Side-chain changes in a minibinder against the phosphatase NudJ

The binder covers a patch of NudJ, a phosphatase from Chromobacteriaceae, made up mainly of a helix, a neighboring strand and a long, proline-rich loop that ends in charged residues. The binder itself is a helical protein of 91 residues. All structures here are computer models, and every effect on binding is predicted from them rather than measured.

Target sequence: MIVNNKEHQWKPNATVAAIIERDGRFLMIEEETPSGLRLNQPAGHLERGETLLQAVAREALEESGWLFTPRGLTGIYLADTQDGDITYMRFAFHGDAVPPASPPRLDEGIVAVHWLAYEDIAAQTARLRSPVVLQCLADYRNGIAYPLQLIRDLR

Starting binder: QPTAQSVARDLLEYMQRRLAEAGIDDARVNELLDRAFALLDANPDMVSDYEDPDLSPENRRLALEFIAAAFEAHNIFMDLMREDKRRRRQQ

Each mutant changes one binder residue in the current lead, initially the starting binder, and is compared with that lead. A mutation is carried forward only where stated.

The first mutation is D79->R, in the binder's third helix, where the aspartate forms a salt bridge with target R105. The mutant is predicted to bind far worse. The new arginine still lies against R105, so the likely cause is that an attraction has become a repulsion between positive charges.

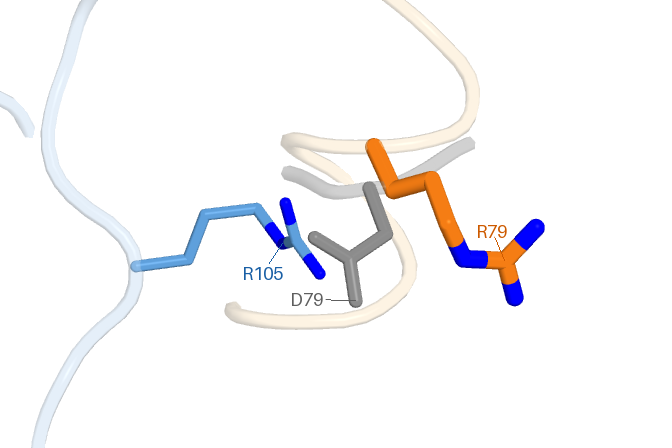
D79->R beside target R105, with the old side chain in gray, the new one in orange and the target in blue. Here and below, any dashes link polar atoms that lie close in one sampled model; the text follows the consensus of the predictions, so the two can differ.

Y14->A removes a first-helix tyrosine that rests against target R58. This is predicted to boost binding, and the mutant becomes the current lead. Alanine makes no lasting contact, but binder R18 gains a salt bridge with target E62. Removing the bulky ring may give that pair room to meet.

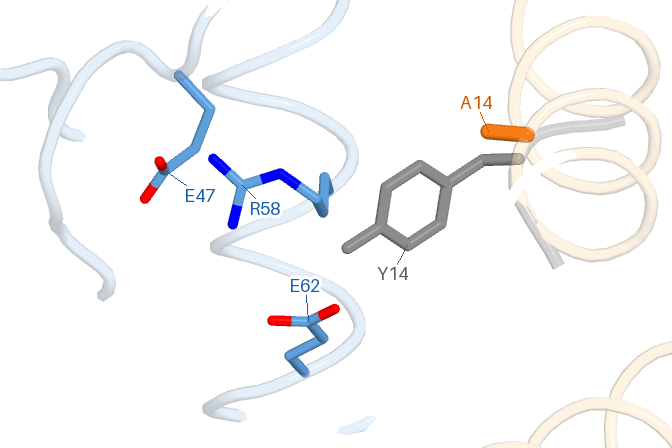
Y14->A with target E47, R58 and E62.

Y50->F takes the hydroxyl off a loop tyrosine that touches target V98 and P99 and hydrogen bonds to the backbone of P100. Predicted binding is about the same. Phenylalanine keeps only the V98 contact; elsewhere, binder F71 reaches target A101 and binder D49 loses its salt bridge with target R22. The hydroxyl appears dispensable.

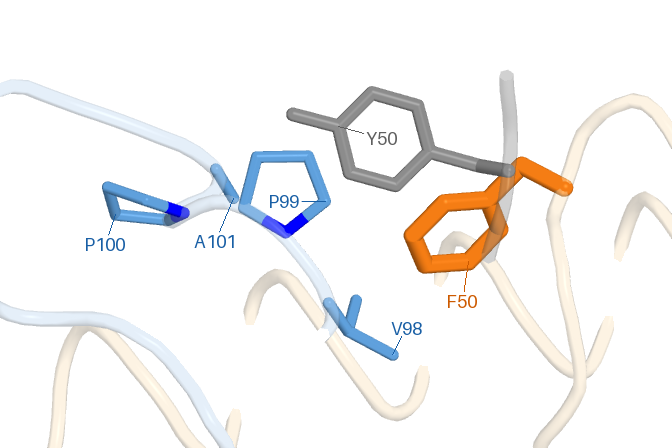
Y50->F with target V98, P99, P100 and A101.

N75->T alters a third-helix asparagine that hydrogen bonds to the target backbone at P103 and R105 and lies against P104 and R105. The mutant scores far below the current lead. Threonine touches R105 without those hydrogen bonds, and binder D79 no longer nestles against R105. A short, branched side chain probably cannot replace an amide that both donates and accepts hydrogen bonds along the loop.

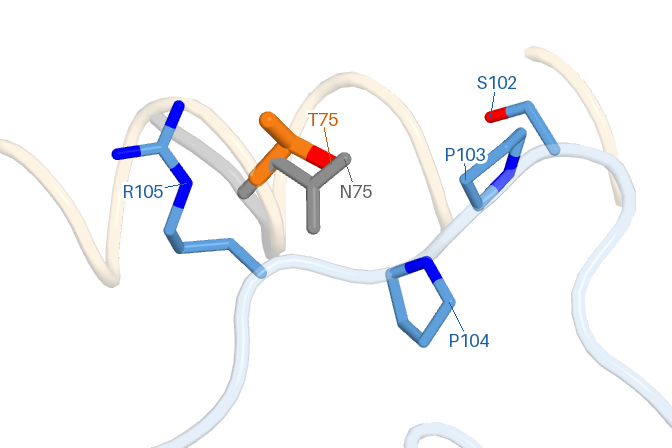
N75->T with target S102, P103, P104 and R105.

F71->P replaces a third-helix ring that contacts target L61, G65 and P100. Predicted binding is greatly diminished. The mutant cannot be placed reliably on the target, so its contacts are unknown. Proline removes a large nonpolar surface and tends to disrupt helices, and either effect could be responsible.

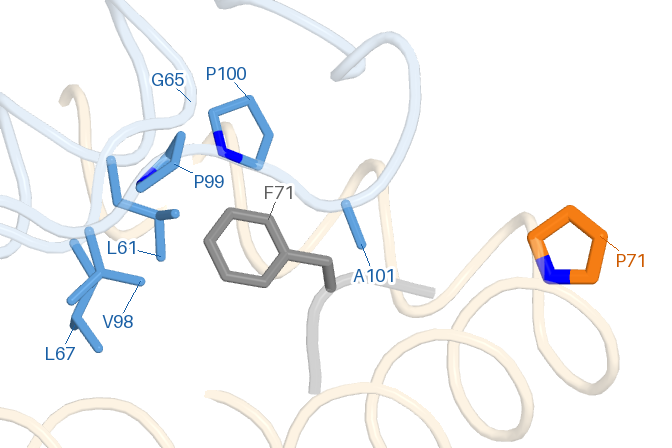
F71->P laid onto the earlier design's pose, with target residues including L61, G65 and P100.

A68->I enlarges a third-helix residue that has no consistent contact with the target. The mutant scores level with the current lead. Isoleucine only grazes target A101, presumably burying too little surface to matter.

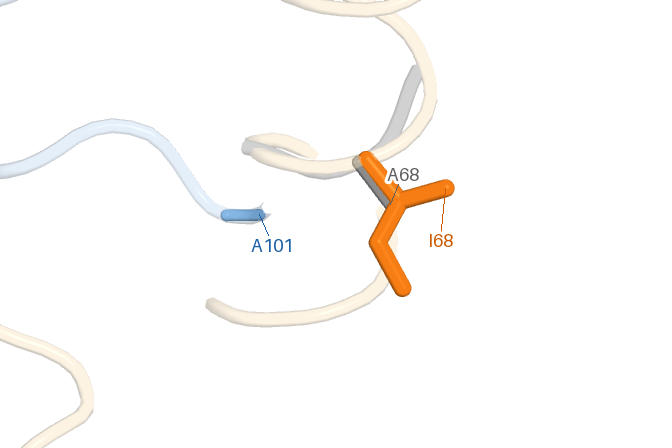
A68->I near target A101.

H74->M changes a third-helix histidine that sits against target L61 and E62. This mutant is predicted to bind much worse. Methionine keeps both neighbors and adds target R58. Several contacts form elsewhere, while others disappear, including the bridge from binder R18 to target E62 and the contact of binder F71 with target P100. The contacts give no clear explanation, though a polar ring may suit this partly charged spot better than a flexible, nonpolar chain.

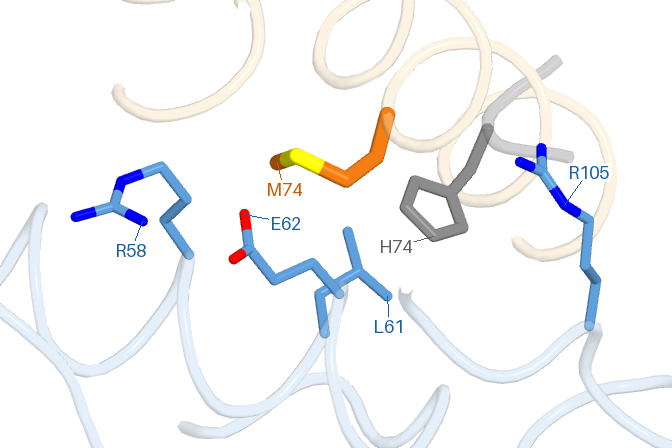
H74->M with target R58, L61, E62 and R105.

L11->R puts a charge in the first helix, where leucine fits against target A57, R58 and L61. The change is predicted to diminish binding. Arginine loses A57 and L61 and lies close to the similarly charged R58. Lost nonpolar packing and repulsion probably both contribute.

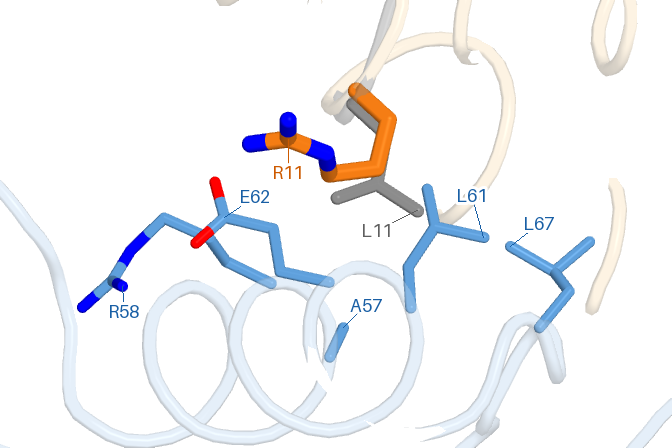
L11->R with target residues including A57, R58 and L61.

Q1->A trims the binder's first residue, which hydrogen bonds to target Q149. The prediction hardly moves. Alanine just brushes Q149, while binder R82 picks up a contact with target E108. A hydrogen bond at a chain end is likely worth little, since such ends tend to be mobile and exposed to water.

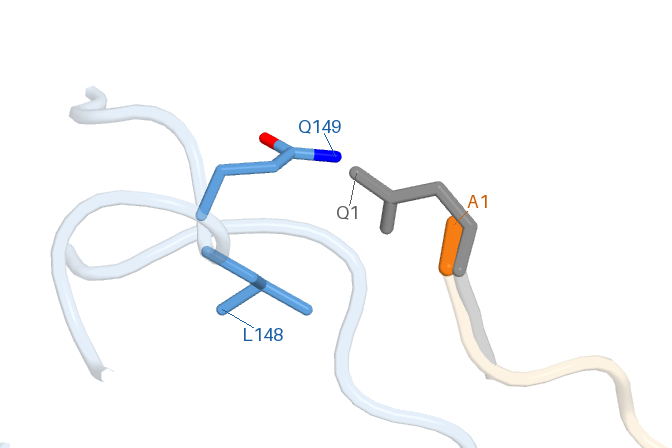
Q1->A with target L148 and Q149.

A70->F places a ring on the third helix, at an alanine with no persistent target contact. The mutant scores above the current lead and replaces it, with Y14->A retained. Phenylalanine settles against target L61 and L67, and neighboring binder F71 gains contacts with target L67 and P99. Covering these leucines plausibly outweighs the polar contacts lost by binder D49 and Y50.

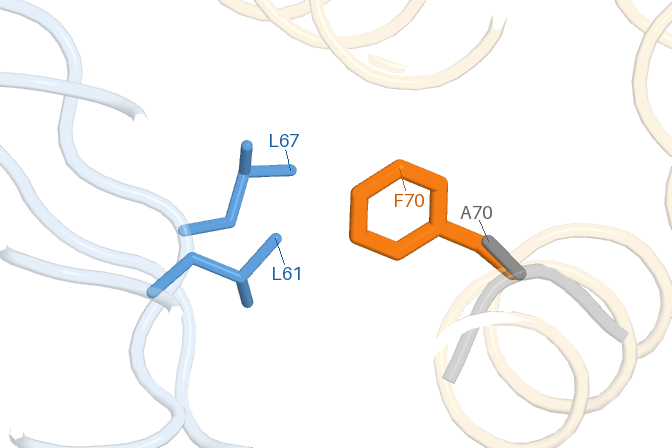
A70->F with target L61 and L67.

D10->Y swaps a first-helix aspartate that touches target Q54. Binding is predicted to stay much as it is. Tyrosine keeps that contact and hydrogen bonds to target E50, while binder E51 loses its salt bridge with target R22. The gains and losses may cancel, or each may simply be small.

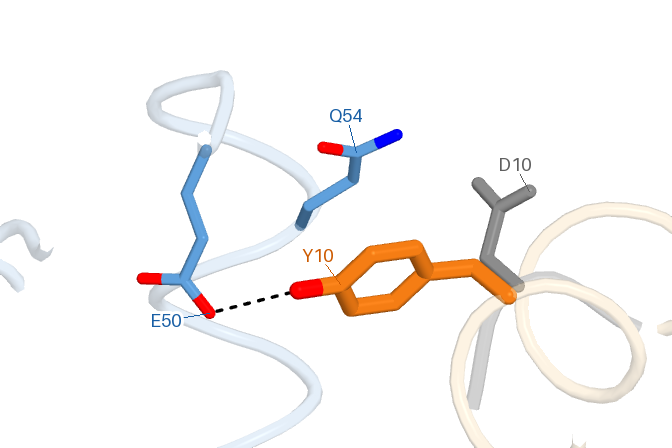
D10->Y with target E50 and Q54.

R18->N removes the first-helix arginine that pairs with target E62 but also lies near the positive target R58. The mutant scores about even with the current lead. Asparagine has no stable contact with the target, so an attraction and a repulsion vanish together, perhaps offsetting each other.

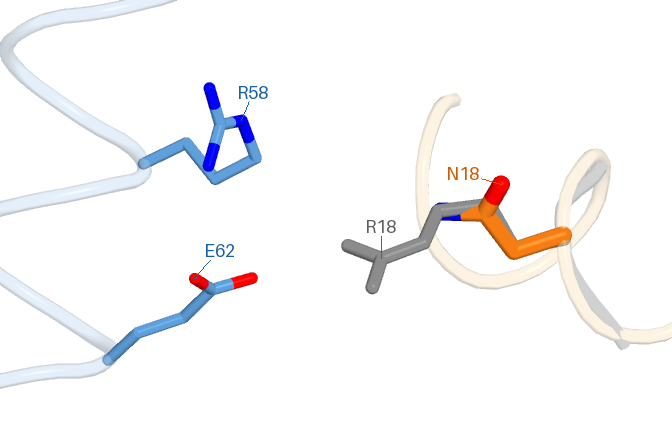
R18->N with target R58 and E62.

M78->N shortens a third-helix methionine that lies among target E62, R105 and D107. The result is predicted to bind far worse. Asparagine hydrogen bonds to the backbone of R105 but gives up the packing. Charged residues have nonpolar carbons too, and a long side chain covering them seems more valuable here than the new bond.

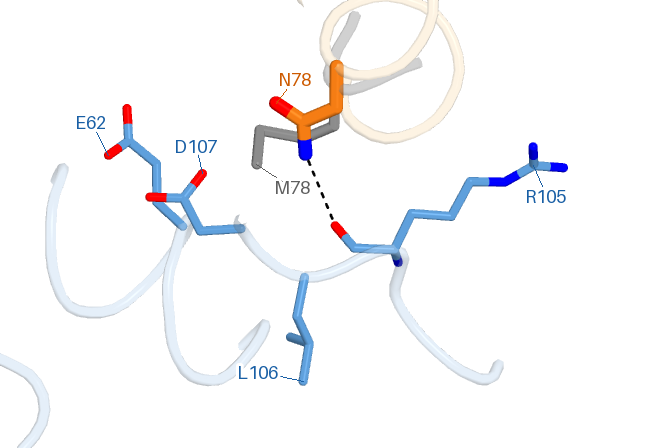
M78->N with target E62, R105, L106 and D107.

R82->K exchanges one positive residue for another farther along the third helix, where arginine hydrogen bonds to the backbone of target L106. Predicted binding is essentially unchanged. Lysine makes the same bond, consistent with a conservative substitution.

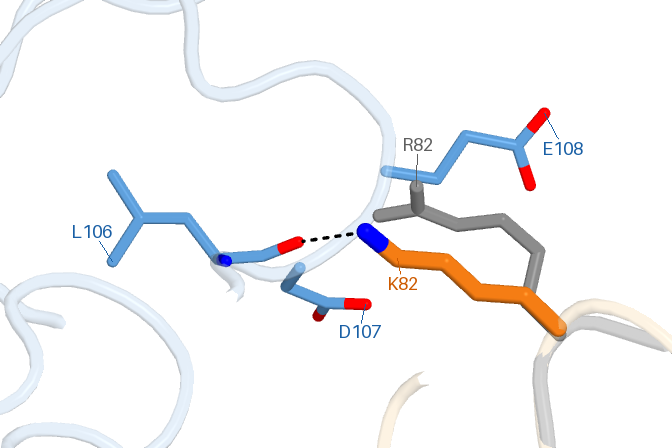
R82->K with target L106, D107 and E108.

E51->W replaces a loop glutamate that forms a salt bridge with target R22. This mutant scores on a par with the current lead. Tryptophan leans on target P99 instead, and binder R89 gains a salt bridge with target E108. The new contacts apparently do no more than replace the old one.

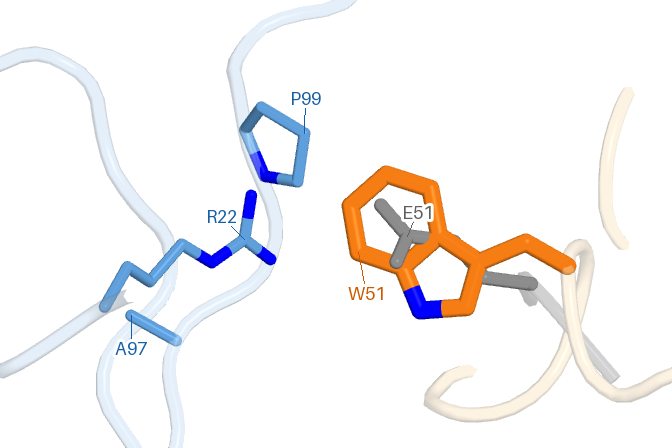
E51->W with target R22, A97 and P99.

R82->L returns to the arginine bonded to the backbone of target L106, this time with a nonpolar replacement. No real change in binding is predicted. Leucine loses the bond and only skims target E108, which now pairs with binder R89, while binder E51 loses its bridge to target R22. Taken with the lysine mutant, this suggests that position 82 needs neither the charge nor the hydrogen bond.

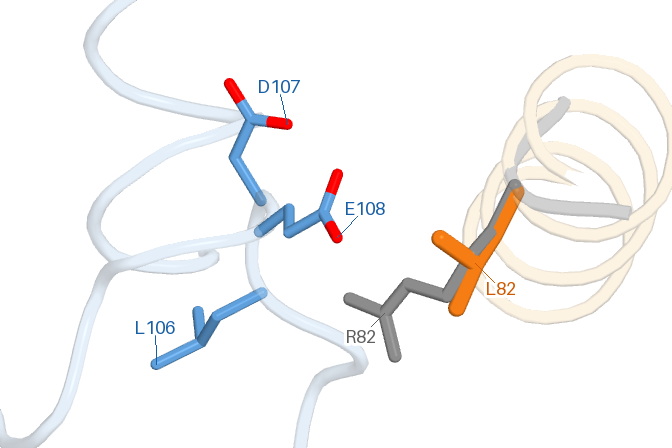
R82->L with target L106, D107 and E108.

S48->L changes a loop serine that makes no regular contact with the target. The mutant is predicted to bind better and becomes the current lead. Leucine lightly touches target L67 and V98. Binder A8 also meets target L67 and binder Y50 regains its hydrogen bond to the backbone of target P100, though binder F71 loses target L67 and A101. The leucine's own contacts seem too light to explain the gain, which may come from a shift in how the loop sits.

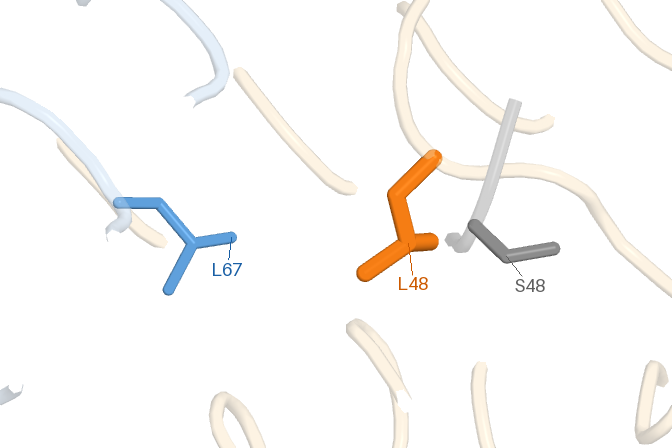
S48->L near target L67, with the earlier binder laid onto the new pose.

D49->L alters the next loop residue, an aspartate resting on target V98. The mutant scores about the same as the current lead. Leucine touches the same valine and nothing new, so its greater hydrophobicity seems to go unused.

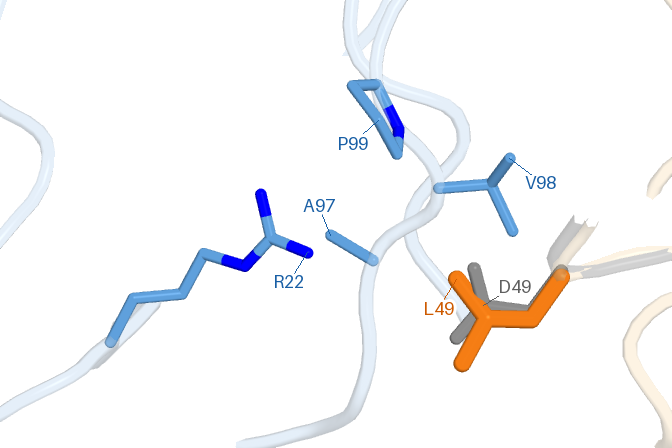
D49->L with target R22, A97, V98 and P99.

The best design of the series carries Y14->A, A70->F and S48->L. It is predicted to bind far better than the starting binder, and its interface is modelled with confidence.

Final binder: QPTAQSVARDLLEAMQRRLAEAGIDDARVNELLDRAFALLDANPDMVLDYEDPDLSPENRRLALEFIAAFFEAHNIFMDLMREDKRRRRQQ

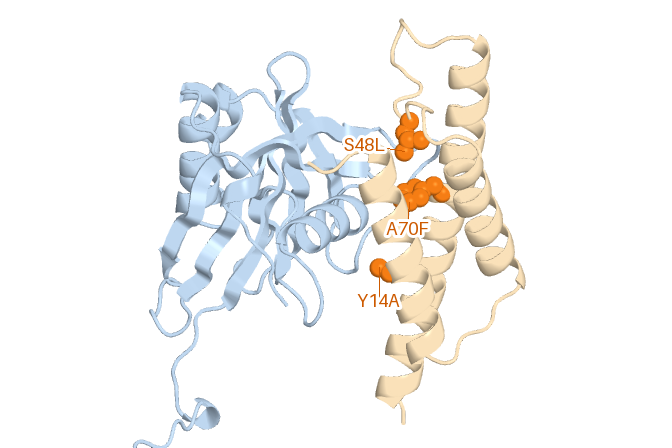
The final complex, with the target in pale blue, the binder in pale orange and the side chains from Y14->A, S48->L and A70->F as orange spheres.

Against this target, the predictions favor an interface carried mainly by the binder's third helix, with nonpolar cover around target L61. That cover comes from aromatic rings at binder positions 70 and 71, helped by leucine at 11 on the first helix. Farther along the third helix, the predictions favor histidine at 74, an asparagine at 75 to hydrogen bond with the target loop's backbone, a long nonpolar chain such as methionine at 78, and a negative charge at 79 facing target R105. They also prefer a small residue at binder position 14 and leucine at 48, while binder positions 1, 10, 18, 49, 50, 51, 68 and 82 tolerate the replacements tried without gaining from them.

The changes to avoid in the binder, according to these predictions, are a positive charge at 11 or 79 beside the target's arginines, proline at 71, methionine at 74, and shorter side chains that give up the hydrogen bonds at 75 or the packing at 78.